A nanobody against a bacterial Knr4/Smi1-like protein

The target was a bacterial Knr4/Smi1-like domain-containing protein.

Target sequence: MVFRKSVVVLARHLCRALCEEIIVKNIEDYIGGKLPSSYKQFLESHNERPQNDVVVLYLIDELIERNKTYETTKYAPGYINIGDDSGGSAFLLKLGENDPPVHVVGHGSMDPKYMELVSDSFIEWLKSGCKYDQ

Starting nanobody, numbered sequentially along the chain: DVQLQESGGGSVQAGGSLTLSCTASGLDVNKYWLGWYRQAPGKERELIATIFNDFPPIYKDSVQGRFIITRDNTGDNTKSTVTLQMNRLKPEDTAVYYCNTFDRDRRSDTWGQGTRVTVSS

Backbone model:
């Protein structure tokens, strides 16, 4: 009885992990680069959302649609838009790095030359509760 | 609360290796971020390697391929030894190295006392 429940729980975790792996690959194919290792871990960890009323981080299944909407591949190639502040600012991570800095830019431009540094590390930013001082 | 005990620092010539050790006790260590930070003279403290649960370790790009973080837990996960193997050391790796745990629920860090590593050219 107990062992059968344990097997079901393990099987559900394996199925979820495989589905997330496929979704991550689809995102990387769309965005044209490898997601940061720290960001992939965040997406797979469940319930690591920031306790912050200002910053909204996108769910894994929203990423392609959100990045299409703001045309990230056109205006900020080599980056992925991971969230926004609901007030016209987008948060970006550079692709291909393990734990890149977090930058912010206005949705109206999405131009890398106007990016401002928010944190030297995505992990450190998560630890801060995604602190963002507009 | 969590107790951290660090060891293994010292001086080495460039190209050499050192191993740092940190024993974490007093909690279920699988539920916390475990990692190593370093602070070079005149620089900010930076995260260089971390382990969370069963996920692959995450390394800062500057140490990727040279440093290896590993974890060995007791069977009940109340004590964990986290090891940082540092290979092909460079003078820019000279720093004080800190073991760290982060409690995700309380959003608070626990820090080791710091272990000096000096790499001479």
């Amino acid at each position: 009885m107990v062992f059968r429940k344990s097997v079901v729980v393990l099987a559900r975790h394996l199925c979820r992990a495989l589905c997330e792996e496929i979704i991550v690959k689809n995102i990387e194919d769309y965005i044209g680069g490898k997601l940061p290792s720290s960001y992939k871990q965040f997406l797979e960890s469940h319930n690591e959302r920031p306790q912050n009323d200002v910053v909204v981080l996108y769910l894994i299944d929203e990423l392609i649609e959100r990045n299409k909407t703001y045309e990230t591949t056109k205006y900020a190639p080599g980056y992925i838009n991971i969230g926004d502040d609901s007030g016209g600012s987008a948060f970006l991570l550079k692709l291909g790095e393990n734990d890149p800095p977090v930058h912010v830019v206005g949705h109206g431009s999405m131009d890398p030359k106007y990016m401002e540094l928010v944190s030297d590390s995505f992990i450190e930013w998560l630890k801060s509760g995604c602190k963002y001082d507009q | 609360d969590v107790q951290l005990q660090e060891s293994g620092g010292g001086s080495v010539q460039a190209g050499g290796s050192l191993t740092l050790s940190c024993t974490a006790s007093g909690l279920d260590v699988n539920k916390y971020w475990l990692g190593w930070y370093r602070q070079a003279p005149g620089k900010e403290r930076e995260l260089i390697a971390t382990i969370f649960n069963d996920f692959p370790p995450i390394y800062k790009d500057s140490v990727q391929g040279r440093f290896i973080i590993t974890r060995d837990n007791t069977g009940d996960n109340t004590k964990s030894t986290v090891t940082l193997q540092m290979n092909r050391l460079k003078p820019e790796d000279t720093a004080v190295y800190y073991c760290n745990t982060f409690d995700r629920d309380r959003r608070s860090d626990t820090w080791g006392q710091g272990t000096r590593v000096t790499v001479s050219s």

All structures and binding outcomes described here came from computational prediction, and none was measured.

The first step was D109E, in the binder's CDR3 loop, where Asp109 only grazed the target's Lys127. Predicted affinity rose, and the variant became the current lead. Glu109 formed a salt bridge with Lys127, probably because the extra methylene brought its carboxylate within reach.

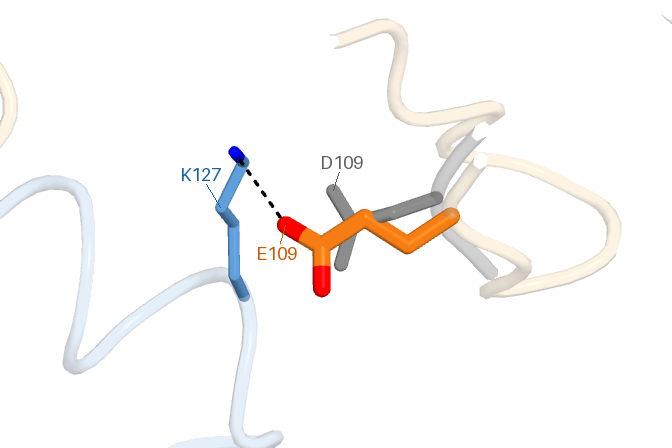
D109E beside target Lys127, with the old side chain in gray, the new one in orange and the target in blue. Here and below, any dashes link polar atoms that lie close in one sampled model; the discussion ignores those that don't recur across predictions.

Next came R107D, at a CDR3 arginine that hydrogen-bonded to the backbone of target Leu126 and Lys127. The modelled interaction got weaker, and the edit was dropped. Asp107 made no lasting contact, as might be expected of a short side chain that cannot donate hydrogen bonds to backbone carbonyls.

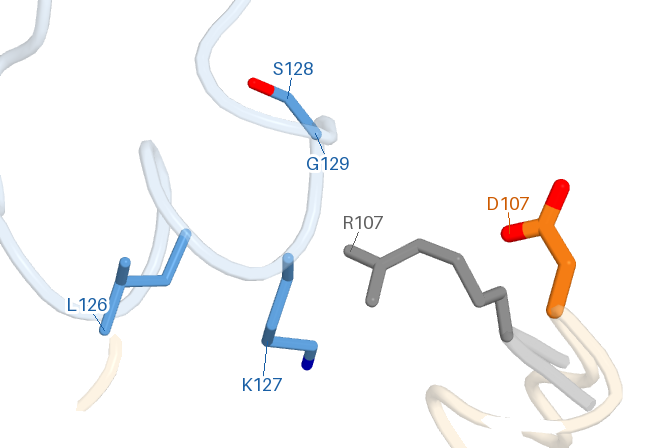
R107D with target Leu126, Lys127, Ser128 and Gly129.

In CDR2, I58L changed an isoleucine that rested against target Ser37, Ser38, Gln41 and Ile123. Predicted affinity fell sharply, so Ile58 stayed. The variant could not be placed reliably on the target. Since leucine differs only in its branching, these helical residues may demand a particular shape.

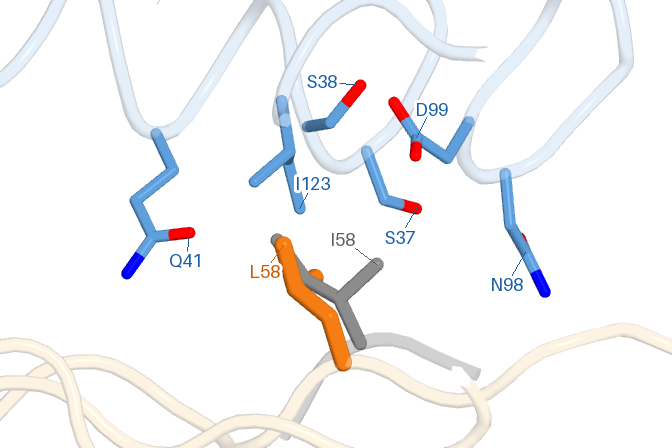
I58L among target Ser37, Ser38, Gln41 and Ile123.

The following step paired F55P in CDR2 with F102I in CDR3. Phe55 lay against target Gln41, Glu44 and Ser45, and Phe102 against Lys127. The pair was predicted to weaken binding greatly and was discarded. No dependable binding geometry emerged, and neither edit could be blamed separately.

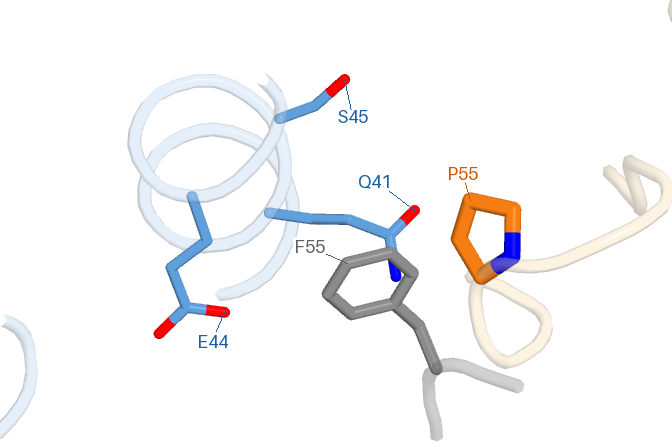
F55P near target Gln41, Glu44 and Ser45.

T50P replaced a CDR2 threonine that just brushed target Ile123. It was expected to reduce affinity and was not kept. Pro50 packed against Ile123 and the backbone of binder Pro56 gained a hydrogen bond to target Gln41, but binder Asp61 lost its packing with target Glu97. Proline, which lacks a backbone NH, may have disturbed the surrounding strand.

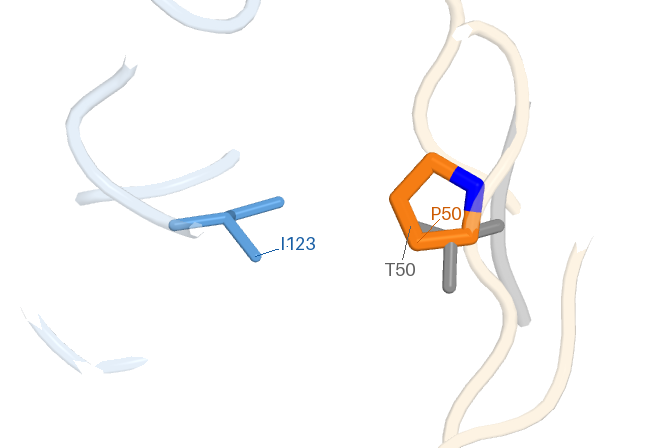
T50P next to target Ile123.

R107T returned to the binder arginine that held the backbone of target Leu126 and Lys127. Predicted affinity fell, and Arg107 was retained. Neutral threonine, like aspartate, found no stable partner, suggesting that both edits suffered from losing the arginine's reach and hydrogen bonds.

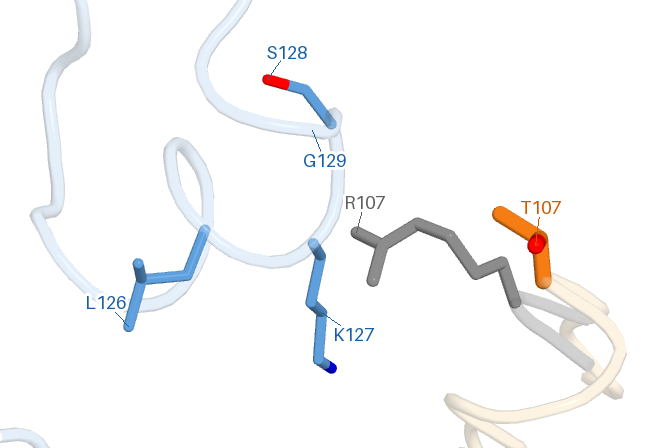
R107T with the target stretch from Leu126 to Gly129.

F52Y and I58L were then made together in CDR2. Phe52 touched target Gln41, while Ile58 touched Ser37, Ser38, Gln41 and Ile123. The modelled interaction got much weaker, and the current lead stood. Tyr52 still met Gln41, but Leu58 kept only the serines, and binder Asp61 lost its packing with target Glu97 and its bond to the Asn98 backbone. Given its effect alone, I58L was probably enough to explain the decline.

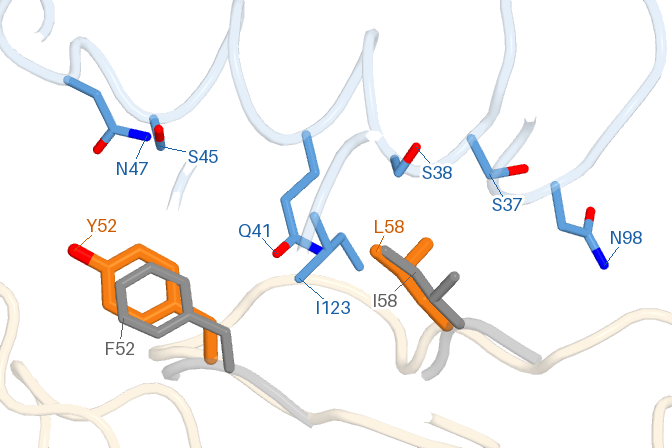
I58L and F52Y with target residues including Ser37, Ser38, Gln41 and Ile123.

Another step combined I58Q, at the same isoleucine, with N100A, at a CDR3 asparagine hydrogen-bonded to target Lys127. Together they were predicted to diminish binding severely, and both were set aside. The complex had no trustworthy arrangement. A polar group in the isoleucine's place, the removal of the asparagine's amide, or both could have been responsible.

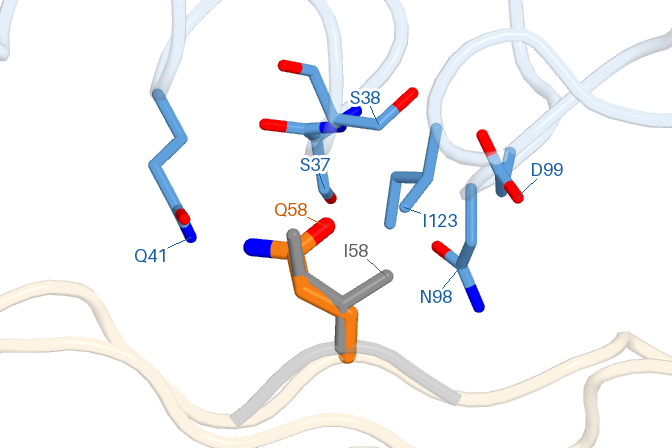
I58Q, laid onto the earlier design's pose, near target Ser37, Ser38, Gln41 and Ile123.

T50S and F55L followed, changing the binder's light contact with target Ile123 and its ring against Gln41, Glu44 and Ser45. Predicted affinity fell steeply, and neither edit was carried forward. The binder's position was too uncertain for contacts to explain why.

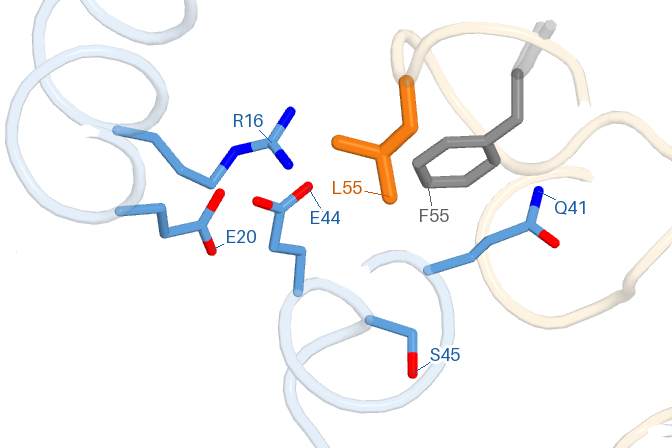
F55L with target Arg16, Glu20, Gln41, Glu44 and Ser45.

F55L was then tried alone, again replacing the ring that lay on those target residues. It was predicted to weaken binding, though less than the pair had, and was dropped. Leu55 reached only Gln41, and a new bond from the binder's Pro56 backbone to that residue apparently did not compensate. The comparison suggested that T50S had added to the previous loss.

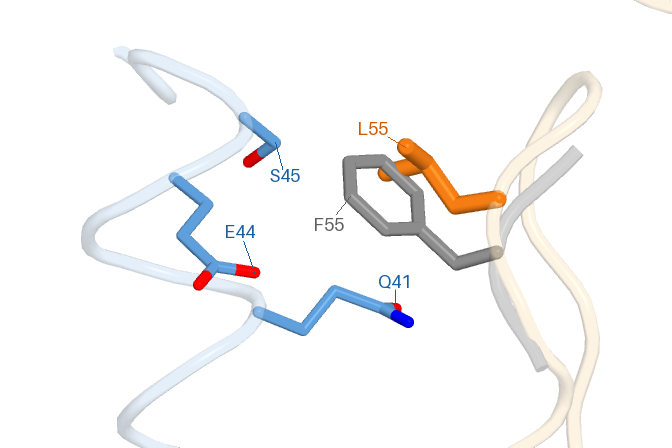
F55L beside target Gln41, Glu44 and Ser45.

In CDR1, K31N changed a lysine with no persistent target contact. The edit was expected to enhance affinity, and it joined D109E in the current lead. Asn31 made no persistent contact either, although binder Asp61 regained packing against target Asn98 that had lapsed in the first step. The effect was presumably indirect, and the contacts did not establish its cause.

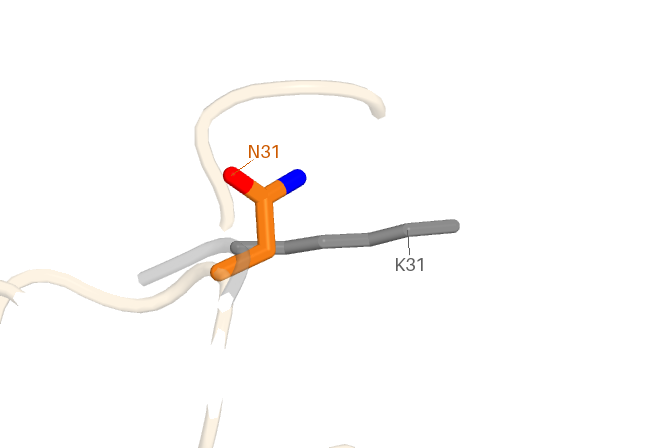
K31N, with no target residue close enough to be drawn.

N100D placed a negative charge where binder Asn100 hydrogen-bonded to target Lys127. Predicted affinity stayed about the same, so the current lead was unchanged. Asp100 formed a salt bridge with Lys127, while binder Trp33 lost its packing against target Leu126. That loss, or the cost of desolvating a charge, may have cancelled the benefit.

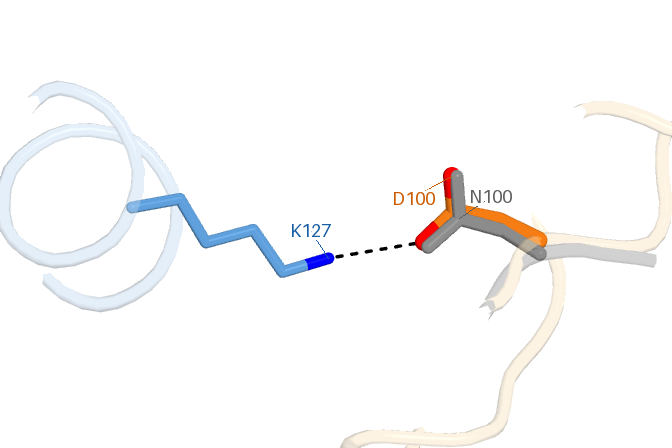
N100D facing target Lys127.

F55Y added a hydroxyl to the binder ring lying against target Gln41, Glu44 and Ser45. The modelled interaction was essentially unaltered, and the edit was not adopted. Tyr55 still met Gln41 and Ser45, apparently preserving enough of the original packing.

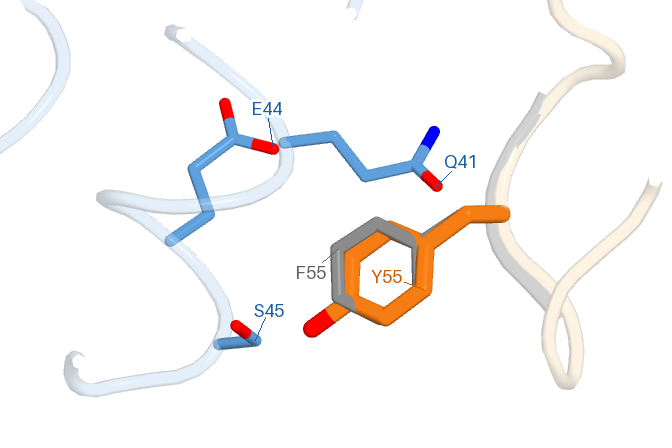
F55Y with target Gln41, Glu44 and Ser45.

W33D and F55S came together next. In CDR1, Trp33 hydrogen-bonded to target Gln41 and leaned on Leu126 and Lys127, while Phe55 covered Gln41, Glu44 and Ser45. The pair was predicted to boost binding, and both edits entered the current lead. Asp33 had no stable contact and Ser55 only skimmed Gln41, but binder Arg104 gained a hydrogen bond to Gln41. Removing the bulky rings may have given the arginine access, although neither edit could be credited alone.

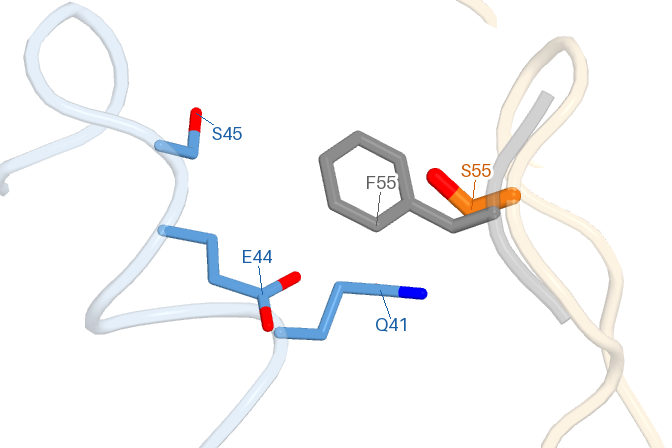
F55S near target Gln41, Glu44 and Ser45.

P56T and I58R changed a CDR2 proline at the edge of target Gln41 and the isoleucine seated against Ser37, Ser38, Gln41 and Ile123. A large fall in predicted affinity ruled the pair out. No convincing bound structure was found. The result matched the other replacements of Ile58, though losing the rigid proline may also have mattered.

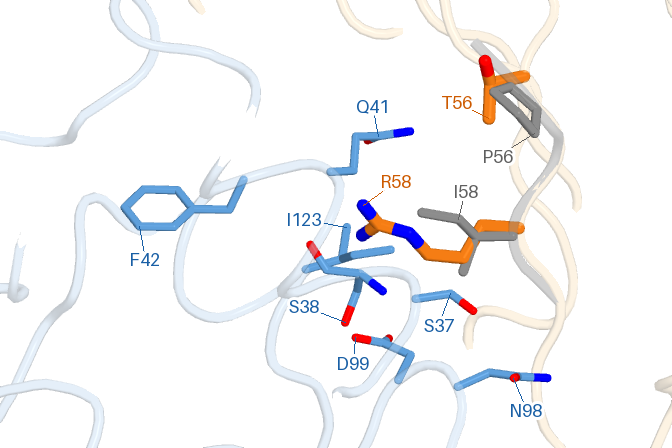
I58R and P56T, laid onto the earlier design's pose, with target residues including Ser37, Ser38, Gln41 and Ile123.

R104K exchanged the CDR3 arginine that hydrogen-bonded to target Gln41 and formed a salt bridge with Glu48. The modelled interaction got weaker, and Arg104 remained. Lys104 held neither partner, despite new packing elsewhere by binder Leu47, Phe52 and Glu109. Positive charge alone seemed insufficient, probably because the broad guanidinium group was needed to engage both residues.

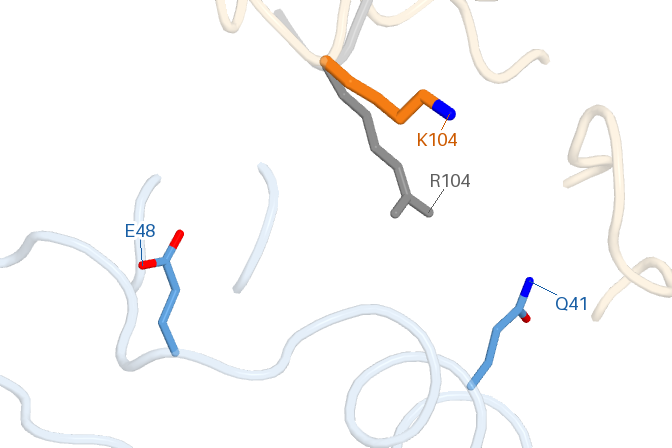
R104K with target Gln41 and Glu48.

The best design carried K31N, W33D, F55S and D109E. It was predicted to bind far more strongly than the starting nanobody, with moderate confidence in its modelled interface.

Final sequence: DVQLQESGGGSVQAGGSLTLSCTASGLDVNNYDLGWYRQAPGKERELIATIFNDSPPIYKDSVQGRFIITRDNTGDNTKSTVTLQMNRLKPEDTAVYYCNTFDRDRRSETWGQGTRVTVSS

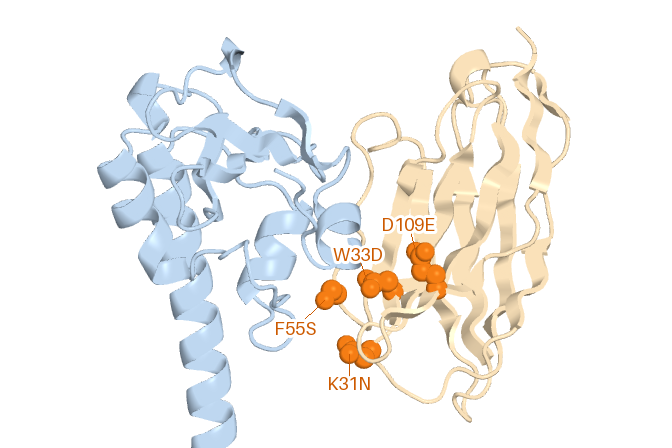
The whole final complex, with the target in pale blue, the binder in pale orange and the side chains that differ from the start as orange spheres.

The predictions favored a binder that surrounded target Lys127, with a long acidic side chain at position 109, a hydrogen bond from Tyr37 and packing from Phe102. They favored arginine at binder position 104, for target Gln41 and Glu48, and at 107, for the backbone of Leu126 and Lys127. At binder position 58 they favored isoleucine, fitted against target Ser37, Ser38, Gln41 and Ile123. Other contacts were present but never tested by an edit: binder Tyr37 with target Glu124, binder Leu47 with target Ile123, and binder Tyr59, Lys60, Asp61 and Gln64 along the target loop from Glu97 to Asp99.

The predictions disfavored every variant that replaced Ile58, even with leucine, or altered Thr50 or either of those arginines. Making binder position 100 acidic as well brought no advantage. With Trp33 present, an aromatic ring at binder position 55 fared better than leucine, yet the preferred design had small polar residues at both 33 and 55, along with asparagine at 31.